# Reading a nanobody interface against a phospholipid-binding protein

The target is a phospholipid-binding protein from Neocallimastigaceae, and the sequence shown may be one domain of it.

Target sequence: MFTVTSKSFTNKGPLDIKYSNFGEDVNPELTWTNVPEGTKSFCIINDDPDCPIGTWVHWLVKNIPANVNSVPENSVPGEEVTTSWGVKGYKGPRPPSGTHRYFFKVYALKTETMKANNVDDFYKEAEANKIAVAEIYGTFSKPK

Starting nanobody: EVQLVESGGGLVQAGGSLRLSCVASGIGRLSYALAWYRQPPGNERDWVATINNGKTKYADSVKGRFTVSRDNAKNTLYLQMNSLEPEDTATYYCWDKIKDIWGQGTLVTVSS

Here is the predicted structure of the unmutated complex.
Amino acid sequence: MFTVTSKSFTNKGPLDIKYSNFGEDVNPELTWTNVPEGTKSFCIINDDPDCPIGTWVHWLVKNIPANVNSVPENSVPGEEVTTSWGVKGYKGPRPPSGTHRYFFKVYALKTETMKANNVDDFYKEAEANKIAVAEIYGTFSKPK
Amino acid sequence: EVQLVESGGGLVQAGGSLRLSCVASGIGRLSYALAWYRQPPGNERDWVATINNGKTKYADSVKGRFTVSRDNAKNTLYLQMNSLEPEDTATYYCWDKIKDIWGQGTLVTVSS
């Protein structure tokens, strides 16, 4: 089964302040395994479905080569796309209240490249061309 | 620096209407992702409505009765509250998600 893990946090466990907008604001490490046959590229979506303002997208990366199976902390494995923050690049958790779940989704895609340049097109293209999706999530609450 | 200031709160009878305003002070501008929250007495702050690049969303409890809007020329966020109910009694806050700043709140009291 196509699976994603992290050296930076455990699935469903807390994200350290390092990976949040209150800290160093850097992406956590991700590693994916059991890549489906026929995979031509990957993309990454990091999003928060628990935001009342609507699902908030924190990171979009497209065109990750098929021979790449990990991303180190504070590293960009492909081409970044403008997120809900209105900028390209990872911007970590900054929930207004409560504890939010922050999903890191790795899509194994049957195409070599993606054309998407905005949030809506990114989701549409990723879903249309996926072979499989692996996800992991961490939790974060605003520091006291 | 930038401060958000809510106004328009007060005492109103059930079934009445109020229009809340939120302005950015100084040289600051409201960002593209803004929300209204409310805090009923003795309770946590609850989300009410959002305006995000012109797209609006509402909590189920206020849908159809409240309208969020903005006027870029006046640098002002609005909440039009109609058909008010006693359950709408709360301190109302505006929030700028991009800047992560809150106003000080304006009290709305709805009497039966």

The structures and binding outcomes described here all come from a structure prediction model, and none was measured. Numbering runs sequentially along each chain. Each variant is built on the parent, meaning the best design so far, and its substitutions are kept only if predicted binding improves.

## CDR2 beside target I53–W56

Judged against the starting design, N52R is predicted to confer much improved binding to the target. N52 sits in CDR2, where it only grazes target W56. R52 lies against target I53 and W56, and its side chain hydrogen-bonds to the backbone of target I53, G54 and T55 and to target S84. A likely reason is that arginine is long and rich in hydrogen-bonding groups, so it can serve a polar loop and a nonpolar surface together. As the only change, N52R earns the gain itself, and R52 joins the parent.

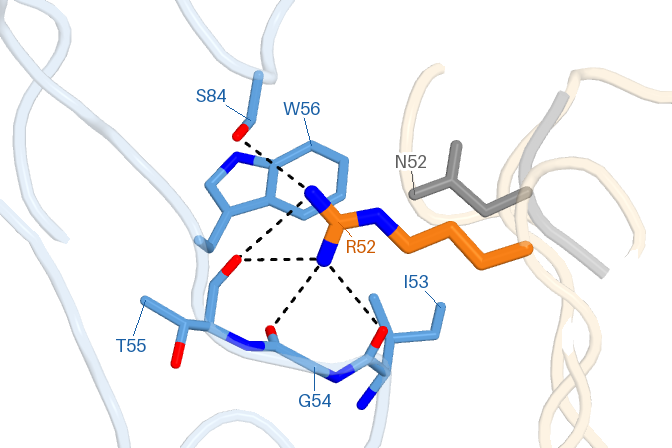
N52R in the binder, old side chain gray and new one orange, beside target residues I53, G54, T55, W56 and S84 in blue. In every panel, a dashed line is a polar contact in that particular model; the text follows the consensus of the predictions, so the two can differ.

## The middle of CDR3

Upon K97P + I98F, the complex with the target is predicted to form far less readily. In the parent, CDR3 residue K97 lies against target C51, I53 and W56, while its neighbor I98 rests between target W56 and W85. Neither replacement is placed reliably by the model, so their new contacts can't be read. Proline restricts the backbone and phenylalanine is bulkier than isoleucine; either could plausibly disturb this stretch, and the pair doesn't show which matters more. The parent is unchanged.

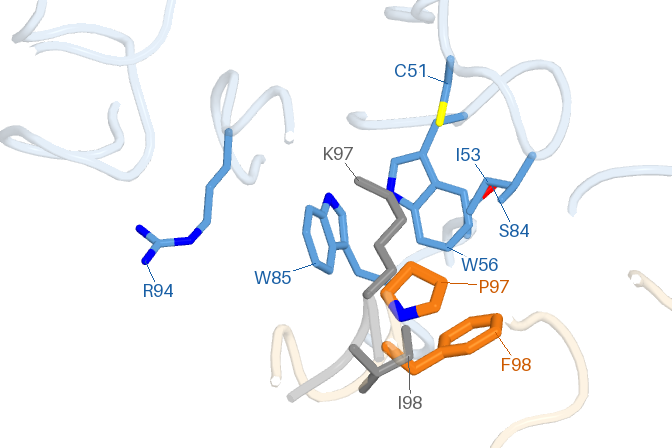
K97P and I98F beside target residues C51, I53, W56, S84, W85 and R94.

## CDR1 with its neighbors in CDR2 and CDR3

With L34H + R52Q applied, binding to the target is presumably much reduced, according to the model. L34, in CDR1, only brushes target I53, whereas R52 carries the hydrogen bonds to the target's 53–55 backbone and to S84. Neither new side chain has a trustworthy position. Glutamine is shorter than arginine and uncharged, which may leave those partners poorly served, but L34H could also contribute. Both substitutions are dropped.

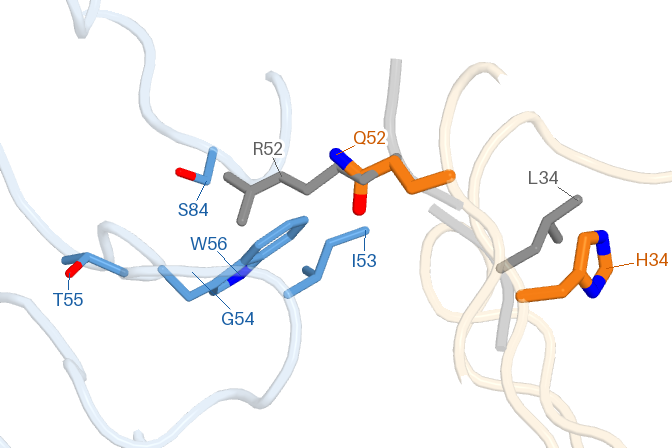
R52Q and L34H beside target residues I53, G54, T55, W56 and S84.

L34P + D100E: predicted binding deteriorates sharply versus the parent. D100, in CDR3, rests against target R94 and forms a salt bridge with it. Glutamate keeps the negative charge but is longer, and the model can't place it securely; the same is true of P34. Since the charge is conserved at position 100, the backbone restriction that proline brings to CDR1 is a reasonable suspect, though the pair leaves this unproven. The parent keeps L34 and D100.

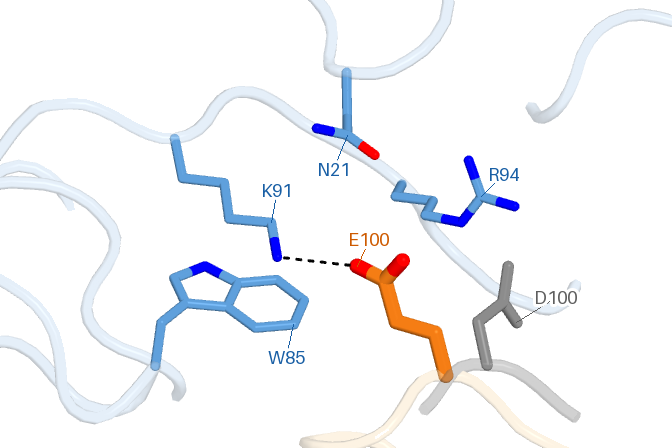
D100E beside target residues N21, W85, K91 and R94.

## CDR2 and CDR3 on either side of the contact

The K57L + D100N variant of this binder is predicted to be a much weaker binder than the parent. K57, in CDR2, makes only slight contact with target P52 and G54, while D100 holds its salt bridge with target R94. Neither replacement settles into a dependable pose. Asparagine is neutral, so it can't maintain the salt bridge, and it offers little nonpolar surface in exchange. That is a plausible cause, but K57L was not tested separately. Neither substitution is carried forward.

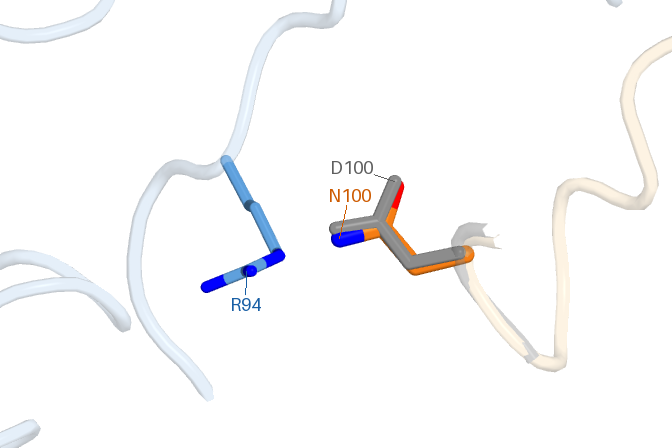
D100N, laid onto the earlier design's pose, beside target residue R94.

If R52Y + K97E is made, predicted binding to the target is likely to be far poorer. The parent's R52 hydrogen-bonds along the target's 53–55 backbone and to S84, and K97 lies against target C51, I53 and W56. The variant gives no reliable position for either new side chain. Both substitutions remove a positive charge, and K97E puts a negative one in its place, which may suit this surface badly. How the loss divides between them is unknown, and the parent stands.

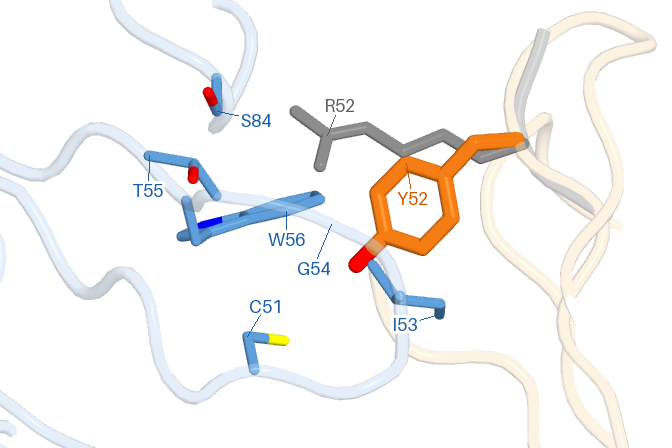
R52Y, laid onto the earlier design's pose, beside target residues C51, I53, G54, T55, W56 and S84.

Judged against the parent, R52Y + D100Y is predicted to confer severely diminished binding to the target. Here the new contacts can be read. Y52 still lies against target I53 and W56 but makes none of arginine's hydrogen bonds. Y100 gives up the salt bridge, though it rests against target F22 and R94 and its side chain hydrogen-bonds to the backbone of target P95. The inference is that stacking at position 52 doesn't replace arginine's polar contacts, and that whatever Y100 gains is too little to compensate. R52 and D100 remain.

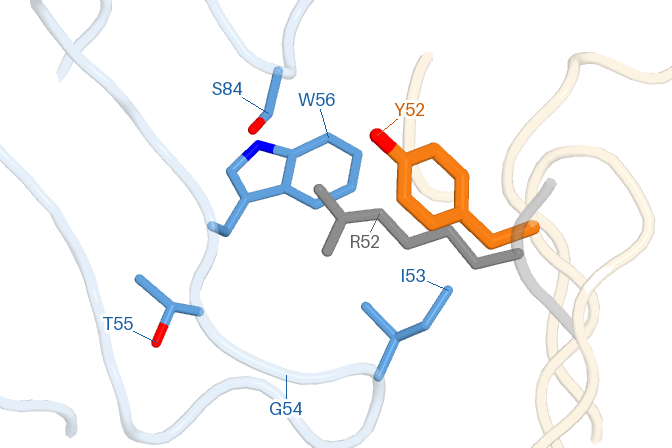
R52Y beside target residues I53, G54, T55, W56 and S84.

## Around target W56

Upon A33L + I98L, the complex is predicted to form far less readily. A33, in CDR1, sits against target W56, and I98 touches both W56 and W85. Neither leucine is confidently placed. Leucine is larger than alanine, so crowding at position 33 is possible; I98L keeps the size and nonpolar character but changes the branching. The two effects can't be separated, and neither leucine enters the parent.

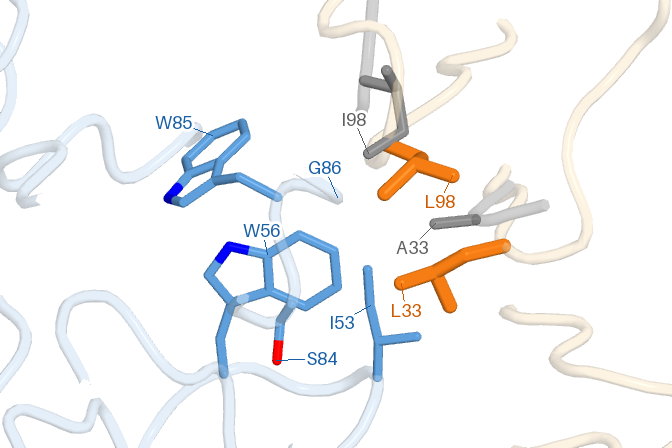
I98L and A33L beside target residues I53, W56, S84, W85 and G86.

With R52N + N53R applied, binding to the target is presumably reduced, a plain loss in the model. This returns position 52 to its original asparagine and places an arginine next door in CDR2. N52 touches only target I53 and makes none of R52's hydrogen bonds. Position 53 has no lasting contact with the target either before or after. It seems, then, that arginine's benefit depends on its exact position and doesn't transfer to the adjacent residue. The parent keeps R52 and N53.

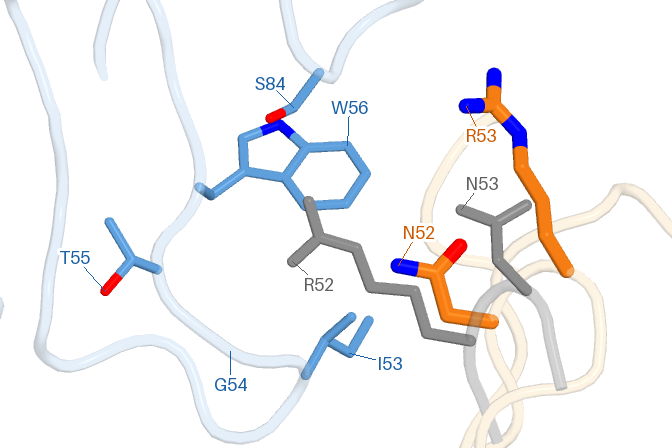
R52N and N53R beside target residues I53, G54, T55, W56 and S84.

R52Q + K97L: predicted binding deteriorates sharply versus the parent. The parent's R52 supplies hydrogen bonds to the target loop, and K97 covers target C51, I53 and W56. The new side chains have no dependable placement. Both lose a positive charge, and glutamine has less reach than arginine, so weaker polar contact is a fair inference, with the shares unresolved. Both are set aside.

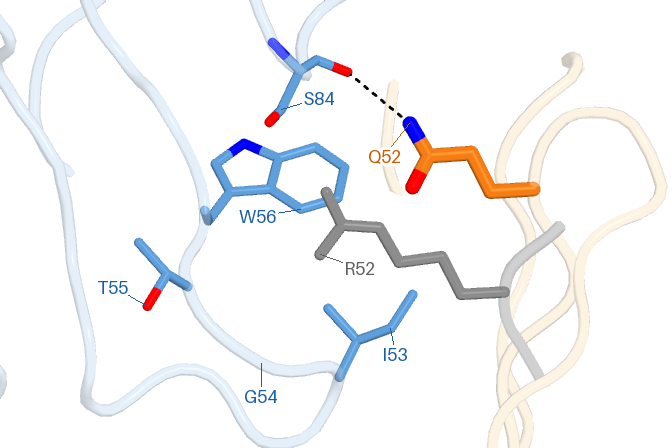
R52Q beside target residues I53, G54, T55, W56 and S84.

The K97Y + D100F variant is predicted to be a much weaker binder than the parent. Both CDR3 positions become large and aromatic, replacing a lysine that lies against target C51, I53 and W56 and an aspartate paired with target R94. The model places neither ring with confidence. Two bulky rings may be difficult to fit here, but with no readable contacts this remains a guess. K97 and D100 stay.

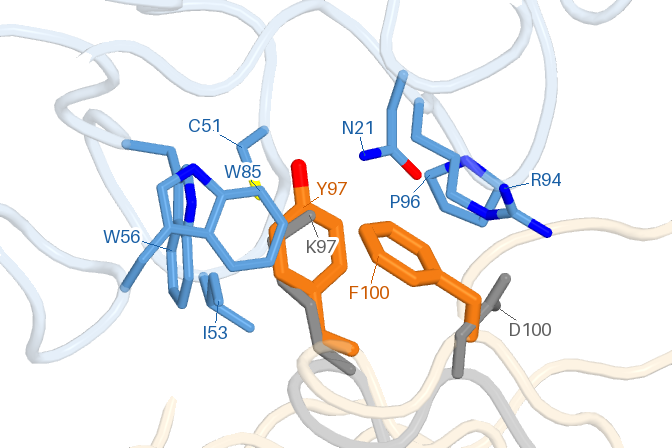
K97Y and D100F beside target residues N21, C51, I53, W56, W85, R94 and P96.

If K97I is made, predicted binding to the target is likely to be far poorer. I97 still rests against target I53 and W56, and its own backbone hydrogen-bonds to target R94. Framework residue W47 also gains contact with target I53. Against this, I97 loses touch with target C51, and R52 loses its hydrogen bonds to the backbone of target I53 and G54. Because K97I stands alone, the penalty belongs to it, yet these mixed contacts don't fully explain its size. The parent retains K97.

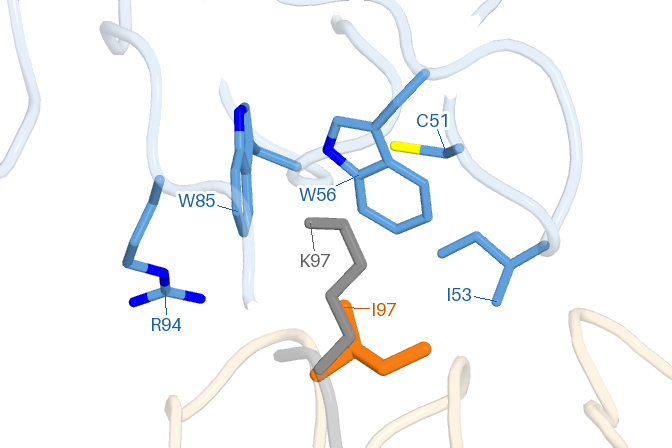
K97I beside target residues C51, I53, W56, W85 and R94.

## The CDR1 edge and the end of CDR3

Judged against the parent, Y32F + L34F is predicted to confer diminished binding to the target, by a plain margin. Y32, in CDR1, hydrogen-bonds through its side chain to the backbone of target S84. Phenylalanine has no hydroxyl group, so F32 merely skims target W56, S84, W85 and G86. F34, like L34, has only a glancing contact with target I53, and K97 loses its contact with target C51. The missing hydroxyl is the likeliest explanation, though L34F shares the variant. Neither is kept.

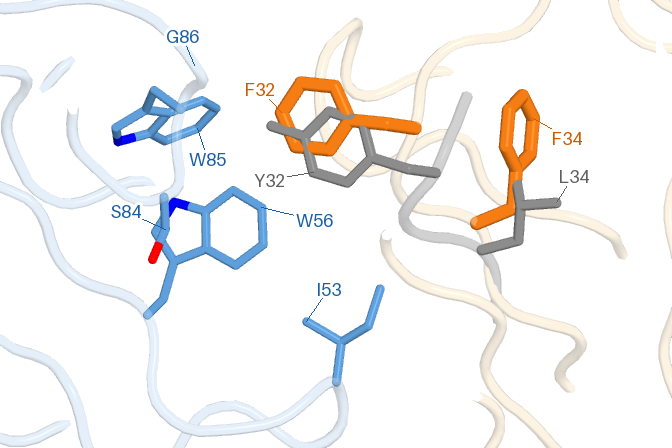
Y32F and L34F beside target residues I53, W56, S84, W85 and G86.

Upon A35L + D100G, the complex is predicted to form far less readily. A35, in CDR1, has slight contact with target I53; L35 adds an equally slight one with P52. At position 100, glycine has no side chain, so the salt bridge vanishes and only a faint touch on target R94 remains. New contacts from Y37 to target P96 and from K97 to target W85 don't rescue the variant, and R52 loses its hydrogen bond to the backbone of G54. The emptied position 100 is a plausible cause, not an isolated one. The parent is unchanged.

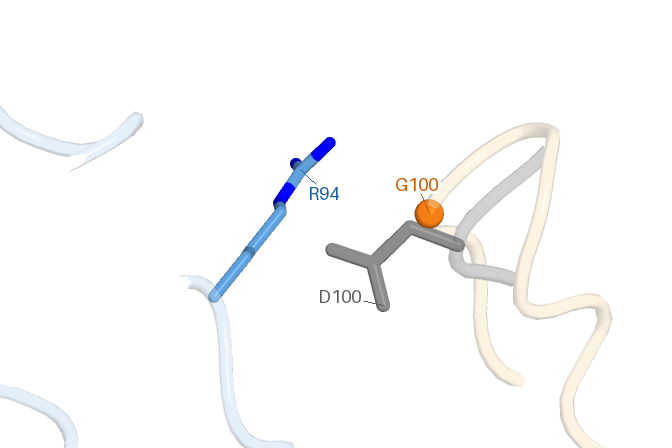
D100G beside target residue R94.

## CDR3 between target W56 and R94

With K97H + D100L applied, binding to the target is presumably much enhanced, in the model's estimate. H97 keeps contact with target I53 and W56, gives up C51 and adds P96. L100 loses the salt bridge but lies against both target W85 and R94, and framework residue Y37 now reaches target P96. The inference is that added nonpolar contact more than repays the lost charge pair. The pair earns this jointly, and neither half was tested alone. H97 and L100 join R52 in the parent.

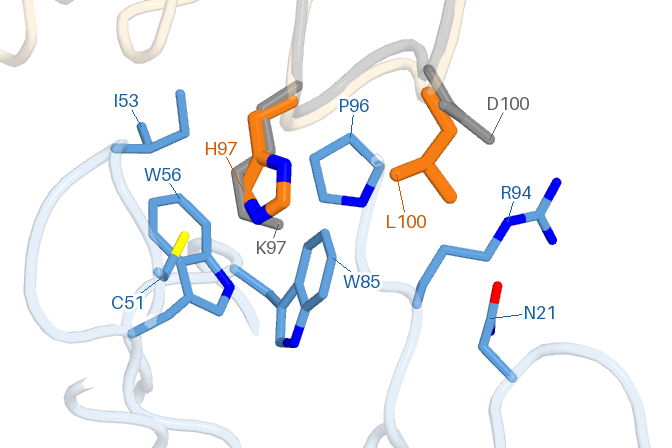
K97H and D100L beside target residues N21, C51, I53, W56, W85, R94 and P96.

## CDR1 and CDR2 across the target loops

Y32G + R52T: predicted binding deteriorates sharply versus the parent. Y32 hydrogen-bonds to the backbone of target S84 and G86; G32, with no side chain, has no lasting contact. T52 still meets target I53 but lacks arginine's hydrogen bonds and its contact with W56. T50 also loses its hydrogen bond to the backbone of P52. Both substitutions shorten a side chain that reaches the target, a likely reason for the loss, though not one that can be apportioned. Y32 and R52 remain.

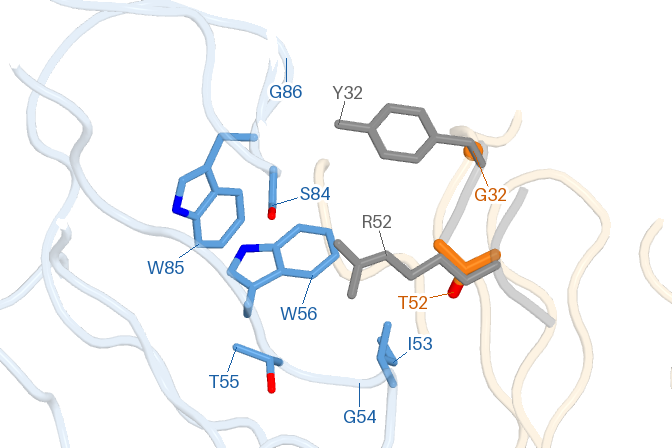
R52T and Y32G beside target residues I53, G54, T55, W56, S84, W85 and G86.

## CDR2 and CDR3 flanking target I53

The T50W + I98V variant is predicted to be a stronger binder than the parent, by a plain margin. T50, in CDR2, hydrogen-bonds to the backbone of target P52 and rests against I53. W50 instead covers target C51, P52 and I53. V98 keeps W56 but releases W85, H97 leaves I53, and R52 gives up its hydrogen bonds to the backbone of I53 and G54. Tryptophan's broad aromatic surface probably outweighs these losses, although I98V may also play a part. Both substitutions are kept.

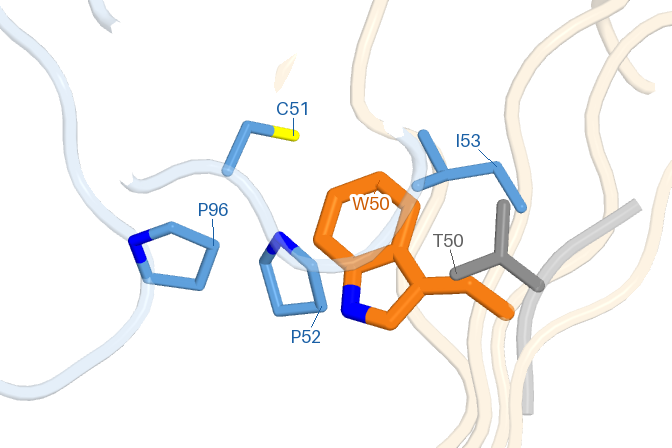
T50W beside target residues C51, P52, I53 and P96.

## The finished complex

The best design overall is this last variant, carrying N52R, K97H, D100L, T50W and I98V. It is predicted to bind far better than the starting nanobody, and its modelled interface is a confident one.

Final nanobody: EVQLVESGGGLVQAGGSLRLSCVASGIGRLSYALAWYRQPPGNERDWVAWIRNGKTKYADSVKGRFTVSRDNAKNTLYLQMNSLEPEDTATYYCWDHVKLIWGQGTLVTVSS

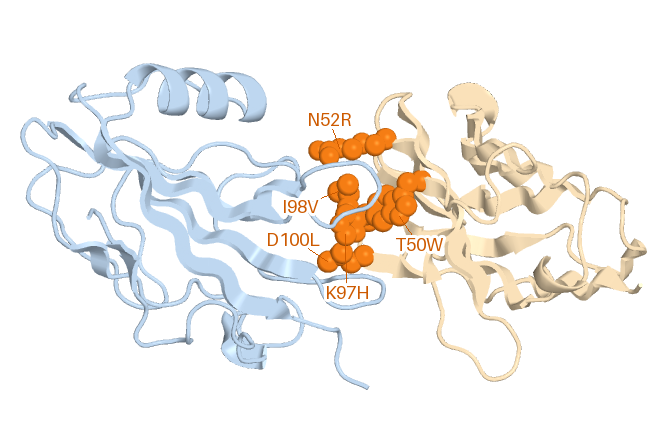
The whole final complex, with the target pale blue, the binder pale orange and the side chains that differ from the start shown as orange spheres.

## What this target wants from a binder

The predictions favor a binder that combines nonpolar cover over target C51–I53, W56, W85 and P96 with a few well-placed hydrogen bonds to the surrounding loops.

In CDR2, position 52 has the clearest preference: arginine. It helps on its own, and every variant that replaces it with glutamine, tyrosine, asparagine or threonine is predicted to be worse, always with a second substitution present. In the final model it still hydrogen-bonds to target S84 and the backbone of T55, so its full original set of bonds isn't essential. Position 50 appears to suit a broad aromatic side chain, tested only alongside I98V.

In CDR1, the predictions favor keeping Y32, whose side chain hydrogen-bonds to the backbone of target S84, W85 and G86 in the final model. A small residue at 33 fits against W56, and L34 is best left alone, since histidine, proline and phenylalanine all appear in weaker variants.

In CDR3, histidine at 97 and leucine at 100 work as a pair. Isoleucine at 97 is costly by itself, so nonpolar character alone doesn't satisfy that position. At 100, the salt bridge with target R94 is dispensable when leucine takes over, but glutamate, asparagine, glycine, tyrosine and phenylalanine all appear in losing pairs. Position 98 accepts a compact branched residue, isoleucine or valine, against W56.

The things to avoid, with the doubt that paired changes leave, are shortening the side chain at 52, removing the hydroxyl at 32, placing proline at 34 or 97, and assuming that any large ring will suit CDR3.